Engineer: The target is phosphoribosylglycinamide formyltransferase 1 from Robinsoniella.

Its sequence is: MNKMNICYKEIIVVGTTQLAGQCLSFVREMNKDISVYFWDTGEKASDIVQESFRKDNISYTTKSKKEIMDELRNWGTKTLVFSIMNPYLFPAAVVDNSNLNIINLHHALLPRHRGRNGEAWAVYEGDQAAGITWHRVTPGVDDGDIVIQKQTPVTEDMTSIKLLRLQNRLAYEGFTEVLVDLLTDKAEYQKQIIPGDSKINLNKNVPGGGYLDLQWTGEQISRFLRTMDYGVLKTLGTPKVEFEGKTYAWKKYKIERESTRQDSVVMQDDCLHIDKDGYSISLKKIFETEKGSK

The starting minibinder is: SDAETVEIVEKTLNEERAVNLVRNIIQGLAIGKGLELRMDGNTLYIRDISDPDAKLYIYKLPDEVAEFVRELMAE

Computed backbone of the complex, before any changes:
């Protein structure tokens, strides 16, 4: 039995979702004694999730951006910080605190798709592979040294919600593979080489502006529909299409490939049928909604 | 109480709370935490099968969220 030389007084997770909780449960499987805090940036966790934290002796609380950054700026003990599904950037004053080693999870294969919604942009741009990156935080955006990457193919039927779920699995796998090395200061880091044409997607960038463009190719329409598909989570909002002077949304869609139907766009009953470039697409339970206002 | 009782937590969730439940629990199903989930109509049953003292959580979901959860679980 090897004795671990843990170099940190405590672990703080900043962020949200079950992934953060799963990572912390793994910490507790490995070590019962280290102090562990979960600072939830999102909506308060459900009762069953909070019960799990209590059983694992994990200090759970919700915190505002100001609370998090003020406390981390002045943090006085050697602490490993994991940023997981955290919407907030760390200011330079926090990053420069020498007590903190801050490791961020990003849902993309950095340096590709820096910024927000990496899974959506991977589907929208037709990437062949996507994945996750655990990396050190800098004052910049998603540009710090890489601890580990995990990848998965982007299939032709991949949606943003499916890719996000696969990425969360990969993120957990990566976390379990590197946690001991991080805790013992034995982790190996790889410097990112960021191409000059790398882009940073911002909070307000929504693929296609949230509108299906009927002038797109069949493949582009397919990617848009799957990109906007977060199920009931509606992370990028409800997608819309303009047809014959009216704006529509839909409840369900279907994409079929290798169709021999001629190109057409036909509204029939409550369905918009789009045949283009060998794609047969149905926007089902379609309904008129507000046009570009509000 | 009865000779073989499990503490039960039962709630009817509005759409906002149900979506939050999906974000916090269902989205992470593939991670494998030892939670057992079962759907019966619009009712979601959850328990931690690794804990013999675990509570049974019963959530009644709005139609749209229930449909989404059933589709997710069929994958």
């Amino acid at each position: 039995m090897n004795k671990m030389n843990i170099c940190y007084k405590e672990i703080i997770v900043v962020g949200t979702t079950q992934l953060a909780g799963q990572c912390l449960s793994f910490v507790r499987e490995m070590n019962k004694d280290i102090s562990v805090y979960f600072w939830d940036t999102g909506e308060k966790a459900s009762d069953i999730v909070q019960e799990s934290f209590r059983k694992d002796n994990i200090s759970y609380t919700t915190k505002s951006k100001k609370e998090i950054m003020d406390e981390l700026r002045n943090w006085g003990t050697k602490t490993l910080v994991f940023s997981i599904m955290n919407p907030y950037l760390f200011p330079a004053a926090v990053v420069d605190n020498s007590n903190l080693n801050i490791i961020n999870l990003h849902h993309a294969l950095l340096p590709r798709h820096r910024g927000r919604n990496g899974e959506a942009w991977a589907v929208y741009e037709g990437d062949q592979a996507a994945g996750i990156t655990w990396h050190r935080v800098t004052p910049g955006v998603d540009d710090g040294d890489i601890v580990i990457q995990k990848q998965t193919p982007v299939t032709e039927d991949m949606t943003s919600i499916k890719l996000l779920r696969l990425q969360n699995r990969l993120a957990y796998e990566g976390f379990t593979e590197v946690l001991v090395d991080l805790l013992t200061d034995k982790a190996e880091y790889q410097k990112q080489i960021i191409p000059g044409d790398s882009k940073i997607n911002l909070n307000k960038n929504v693929p296609g502006g949230g509108y299906l463009d009927l002038q797109w190719t069949g493949e582009q329409i397919s990617r848009f529909l799957r990109t906007m598909d977060y199920g009931v989570l509606k992370t990028l909002g409800t997608p819309k299409v303009e047809f014959e002077g009216k704006t529509y949304a839909w409840k369900k869609y279907k994409i079929e490939r290798e169709s021999t139907r001629q190109d057409s766009v036909v509204m029939q009953d409550d369905c918009l049928h789009i045949d283009k470039d060998g794609y047969s697409i149905s926007l089902k339970k379609i309904f008129e909604t507000e046009k570009g206002s509000k | 109480s009865d000779a073989e009782t499990v503490e039960i937590v039962e709630k009817t969730l509005n759409e906002e709370r149900a979506v939050n439940l999906v974000r916090n629990i269902i989205q992470g199903l593939a991670i494998g935490k030892g939670l057992e989930l079962r759907m019966d109509g619009n009712t979601l049953y959850i328990r931690d099968i690794s804990d013999p003292d675990a509570k049974l959580y019963i959530y009644k979901l709005p139609d749209e969220v229930a449909e989404f959860v059933r589709e997710l679980m069929a994958e």

Analyst: All structures and binding outcomes here are computed predictions, with nothing measured experimentally.

Engineer: What does Q27E/L72Y, in the binder's first and second helices, do?

Analyst: The predicted effect is neutral, so the starting design remains our template. Binder Q27 rests against target I161, L164 and L233, whereas glutamate hydrogen-bonds to target Q18 and makes a backbone hydrogen bond with N168, apparently an even trade. At binder position 72, leucine and tyrosine both lean on target R165.

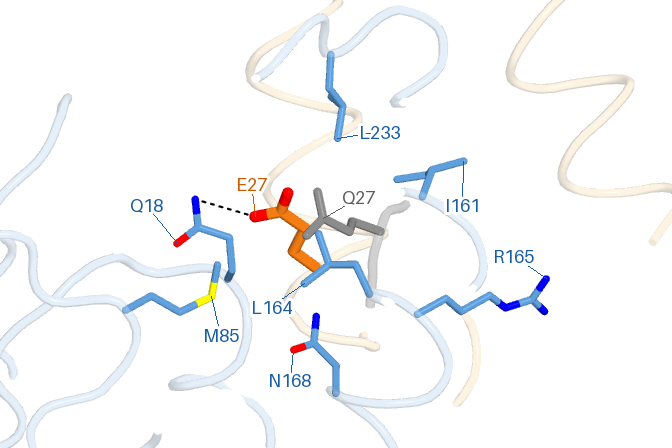
Q27E, with the old side chain gray, the new one orange, and target residues including Q18, I161 and N168 blue. Here and below, any dashes link polar atoms that lie close in one sampled model; some don't hold up in repeat predictions, and the text doesn't count them.

Engineer: What about Q27Y/A30Y, both in the first helix?

Analyst: Predicted affinity is about the same, and the template stays. Binder Y27 keeps glutamine's contacts with target I161 and L233. Binder A30 only grazes target R169, while Y30 lies against target R165 and hydrogen-bonds to it, without a net benefit for the pair.

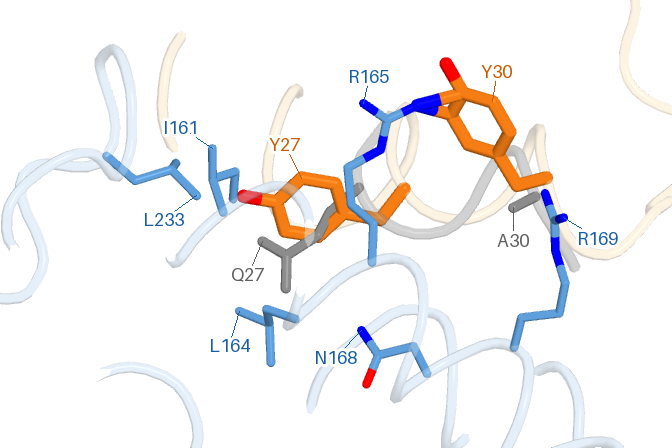
Q27Y/A30Y with target I161, R165, R169 and L233.

Engineer: And I46E, on the third strand?

Analyst: That is a predicted gain, and it becomes the template. Both side chains touch target I48. Elsewhere, binder N20, Q27 and L35 pick up contacts with target E43, T17 and I48, respectively. A polar side chain may suit this spot better and let the surrounding interface settle.

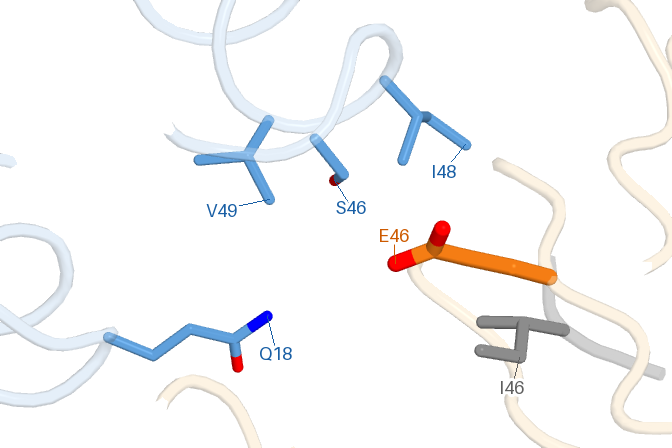
I46E with target Q18, S46, I48 and V49.

Engineer: How does V19I fare in the first helix?

Analyst: No real change in affinity is expected, so valine stays. It touches target V232 and L233, while isoleucine touches only L233. The extra carbon seems to add nothing against this hydrophobic loop.

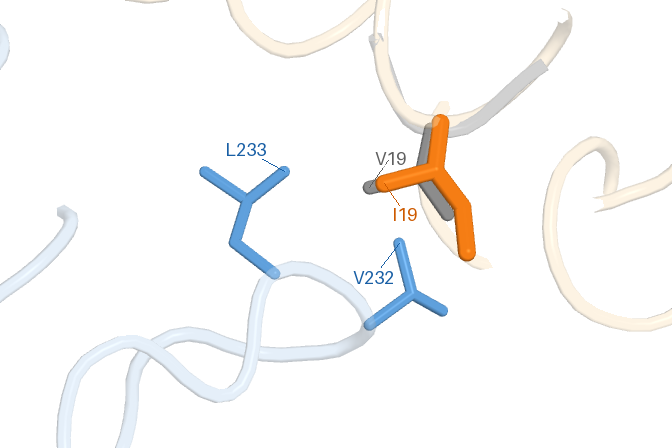
V19I with target V232 and L233.

Engineer: What if Q27E is made alone on this template?

Analyst: Its predicted effect is neutral, and Q27 is kept. Glutamate retains the contact with target T17 but gives up M85, L164 and the backbone hydrogen bond with N168. That suggests these particular contacts are dispensable.

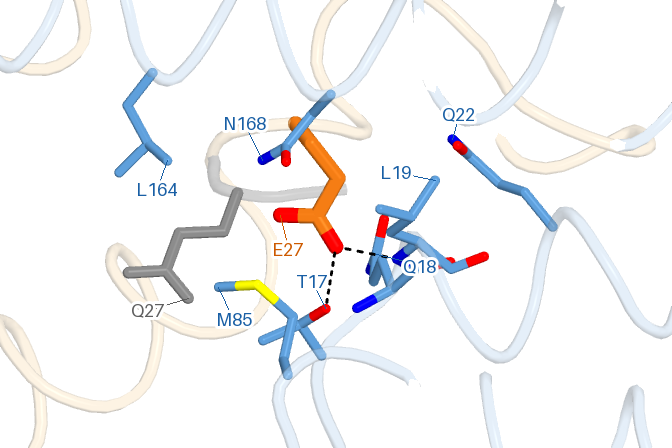
Q27E with target T17, M85, L164 and N168.

Engineer: What happens with Y59A, on the fourth strand?

Analyst: It brings a large predicted loss and is dropped. Binder Y59 only brushes target S46, yet with alanine the binder cannot be placed reliably. So slight a contact doesn't explain this, though the ring may support the binder's own fold.

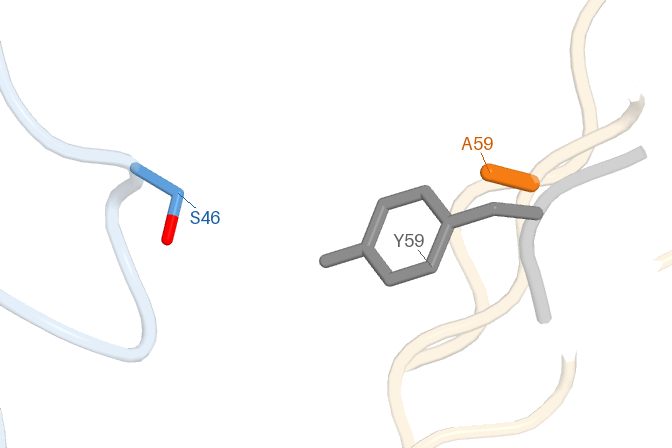
Y59A with target S46.

Engineer: And E46Y/Y57L, on the third and fourth strands?

Analyst: The pair is expected to reduce affinity sharply, so the template stands. Binder E46 and Y57 both sit against target I48, and Y57 also meets D47. After the swaps, no dependable binding arrangement emerges. The fit around I48 may be disrupted, but neither swap can be singled out.

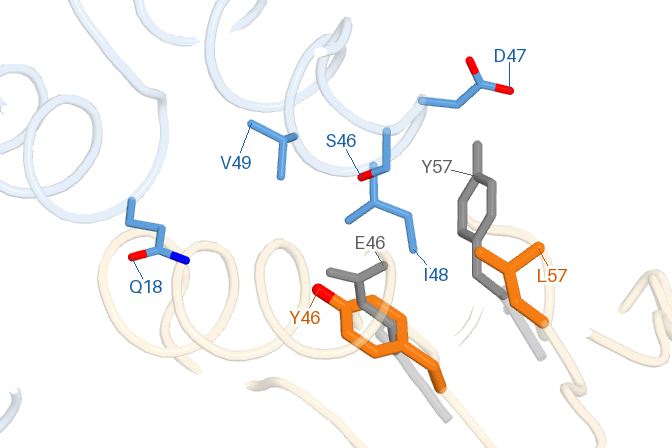
E46Y/Y57L with target S46, D47, I48 and V49.

Engineer: What does E46Q do by itself?

Analyst: There is neither a predicted gain nor a loss, and E46 stays. Glutamine keeps the contact with target I48, and binder Y57 adds a hydrogen bond to target E51. Since the uncharged amide does as well, polarity and shape probably matter more here than negative charge.

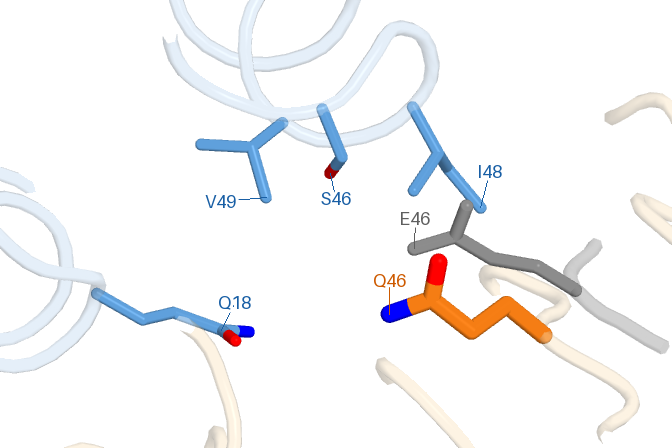
E46Q with target Q18, S46, I48 and V49.

Engineer: How about combining Q27E/E46V?

Analyst: The predicted effect is negative, and neither is kept. Binder E27 again holds only target T17, while V46 still touches target I48. Binder N20 loses its contact with target E43, and binder E16 comes near that like charge. Q27E alone is neutral on this template, so valine is the likelier cause.

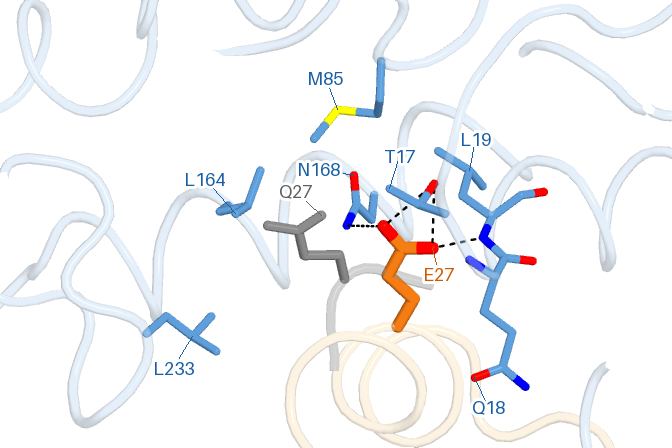
The Q27E swap of this pair, with target T17, M85, L164 and N168.

Engineer: What comes of G28A, in the first helix?

Analyst: It is expected to enhance affinity and joins I46E in the template. Glycine's backbone hydrogen bond to target Q22 gives way to alanine nestling against target Q18. The binder shifts, bringing its V22 against target V232 and its N24 against target Q18 and S46, while its Q27 loses the backbone bond with target N168. The methyl group may both fill a small space and steady the helix.

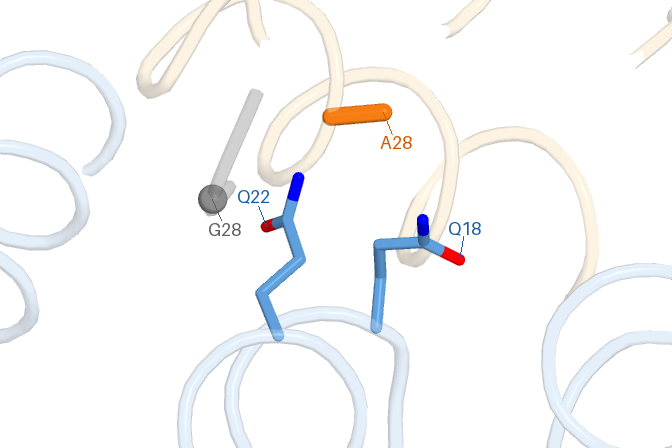
G28A with target Q18 and Q22, the old binder superimposed on the new pose.

Engineer: And K33M/K55R, in the binder's loops?

Analyst: A large predicted loss leaves the template unchanged. Binder K33 forms a salt bridge with target E29 and a hydrogen bond with Y172. Binder K55 touches target E51, makes a backbone hydrogen bond with it, and lies near target R54. The new design has no trustworthy pose. Methionine cannot keep the salt bridge, and arginine might crowd the positive R54, so either could contribute.

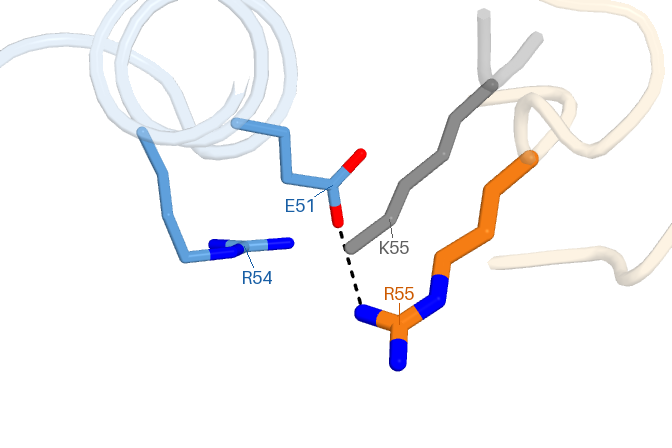
The K55R swap of this pair, with target E51 and R54.

Engineer: What about I31V/G34E, in the first helix and the loop after it?

Analyst: The predicted effect is positive, and both enter the template. Binder V31 rests on target Q22 and Y172 as isoleucine does, and position 34 has no lasting target contact either way. Binder I26 and Q27 lose contacts with target L233 and N168, respectively. These changes don't explain the gain, and neither swap can be credited alone.

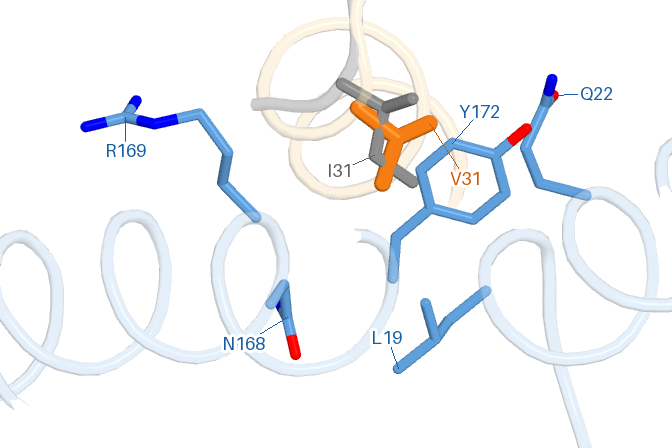
The I31V swap of this pair, with target L19, Q22 and Y172.

Engineer: What if E46I now restores the original residue?

Analyst: That is expected to reduce affinity greatly, so glutamate stays. Isoleucine still touches target I48, but binder R23 loses its salt bridge with target E43, and binder E16 approaches that like charge. Binder N20 loses its hydrogen bond to the target K44 backbone, binder N24 trades target S46 for V49, and binder Q27 gains contact with target T17. As with valine, a branched hydrophobic residue here seems to unsettle polar contacts elsewhere.

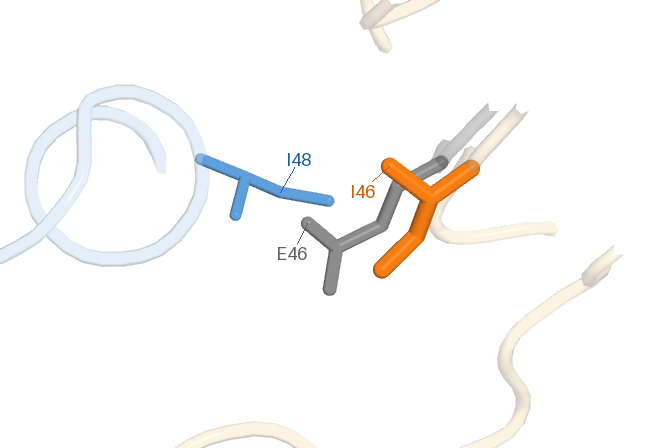
E46I with target I48.

Engineer: How does K11M/E67L do, in the first strand and second helix?

Analyst: Its predicted effect is strongly negative, and it is set aside. Binder K11 and E67 form salt bridges with target D47 and K252, respectively. Methionine hardly reaches D47, and leucine finds no steady partner. At least one of these charge pairs probably matters, though the design cannot say which.

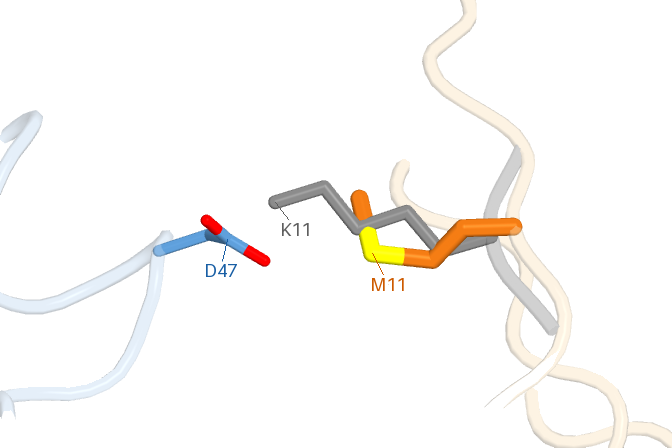
The K11M swap of this pair, with target D47.

Engineer: And K11Y/I26M, in the first strand and first helix?

Analyst: The predicted loss is large, so the template holds. Binder K11 pairs with target D47 and binder I26 lies against target R165, but the variant has no reliable placement. Removing the lysine's charge is a plausible cause, though methionine may also fit poorly.

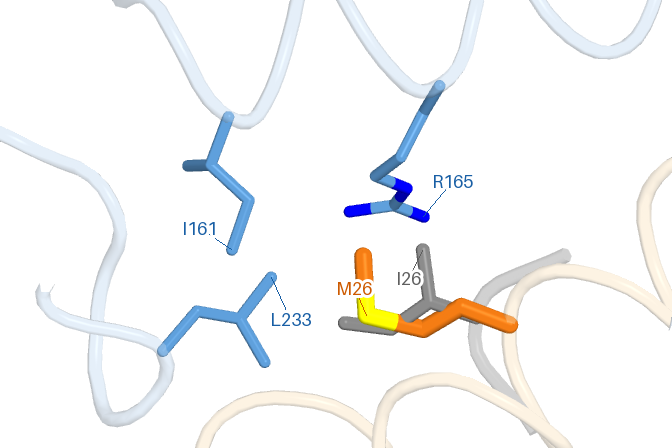
I26M with target I161, R165 and L233, the variant superimposed on the template's pose.

Engineer: What does A30W do in the first helix?

Analyst: It is expected to reduce affinity severely, and alanine stays. Binder A30 now sits against target R165, and with tryptophan no convincing complex is predicted. The double ring may be too bulky. Tyrosine is tolerated here alongside Q27Y in the starting design, so the room available may depend on ring shape or on the pose.

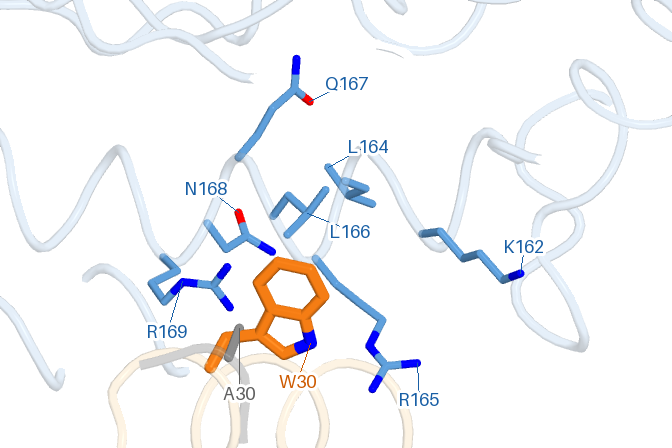
A30W with target R165, N168 and R169, the variant superimposed on the template's pose.

Engineer: Which design is best overall?

Analyst: The one carrying G28A/I31V/G34E/I46E, a large predicted gain over the start, with a confidently modelled interface.

Its sequence is: SDAETVEIVEKTLNEERAVNLVRNIIQALAVGKELELRMDGNTLYERDISDPDAKLYIYKLPDEVAEFVRELMAE

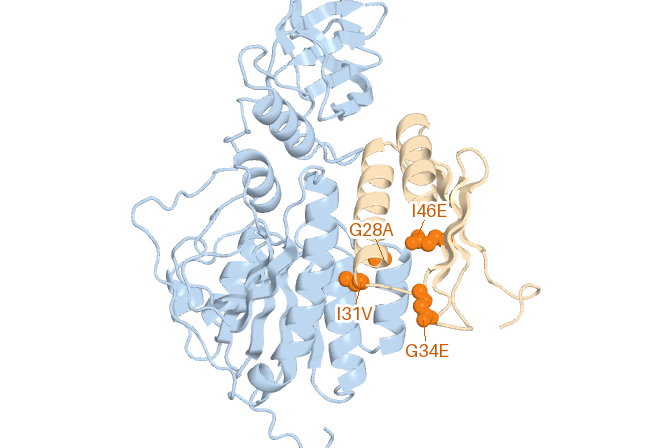
The final complex, with the target pale blue, the binder pale orange, and side chains that differ from the start as orange spheres.

Engineer: So what does this target want from a binder?

Analyst: The predictions favor a first helix with compact side chains: A28 against target Q18, A30 against R165, and V31 against Q22 and Y172. Binder V19, V22 and F68 supply hydrophobic cover for the target loop around V232 and L233. Polar binder residues N20, R23, N24 and Q27 engage the target around T17, Q18, E43 and K44, although position 27 tolerates change.

On the binder's strands, they favor glutamate or glutamine at 46 beside target I48, and keeping Y57 and Y59, which hydrogen-bond to target E51 and D47 in the final model. Charges are matched too: binder K11 with target D47, E64 with K234, E67 and E71 with K252, and E75 with R165.

They disfavor isoleucine and probably valine at binder position 46, alanine at 59, and tryptophan at 30. Replacing binder K11, K33 or E67 with uncharged residues also looks risky, though that evidence comes only from paired swaps.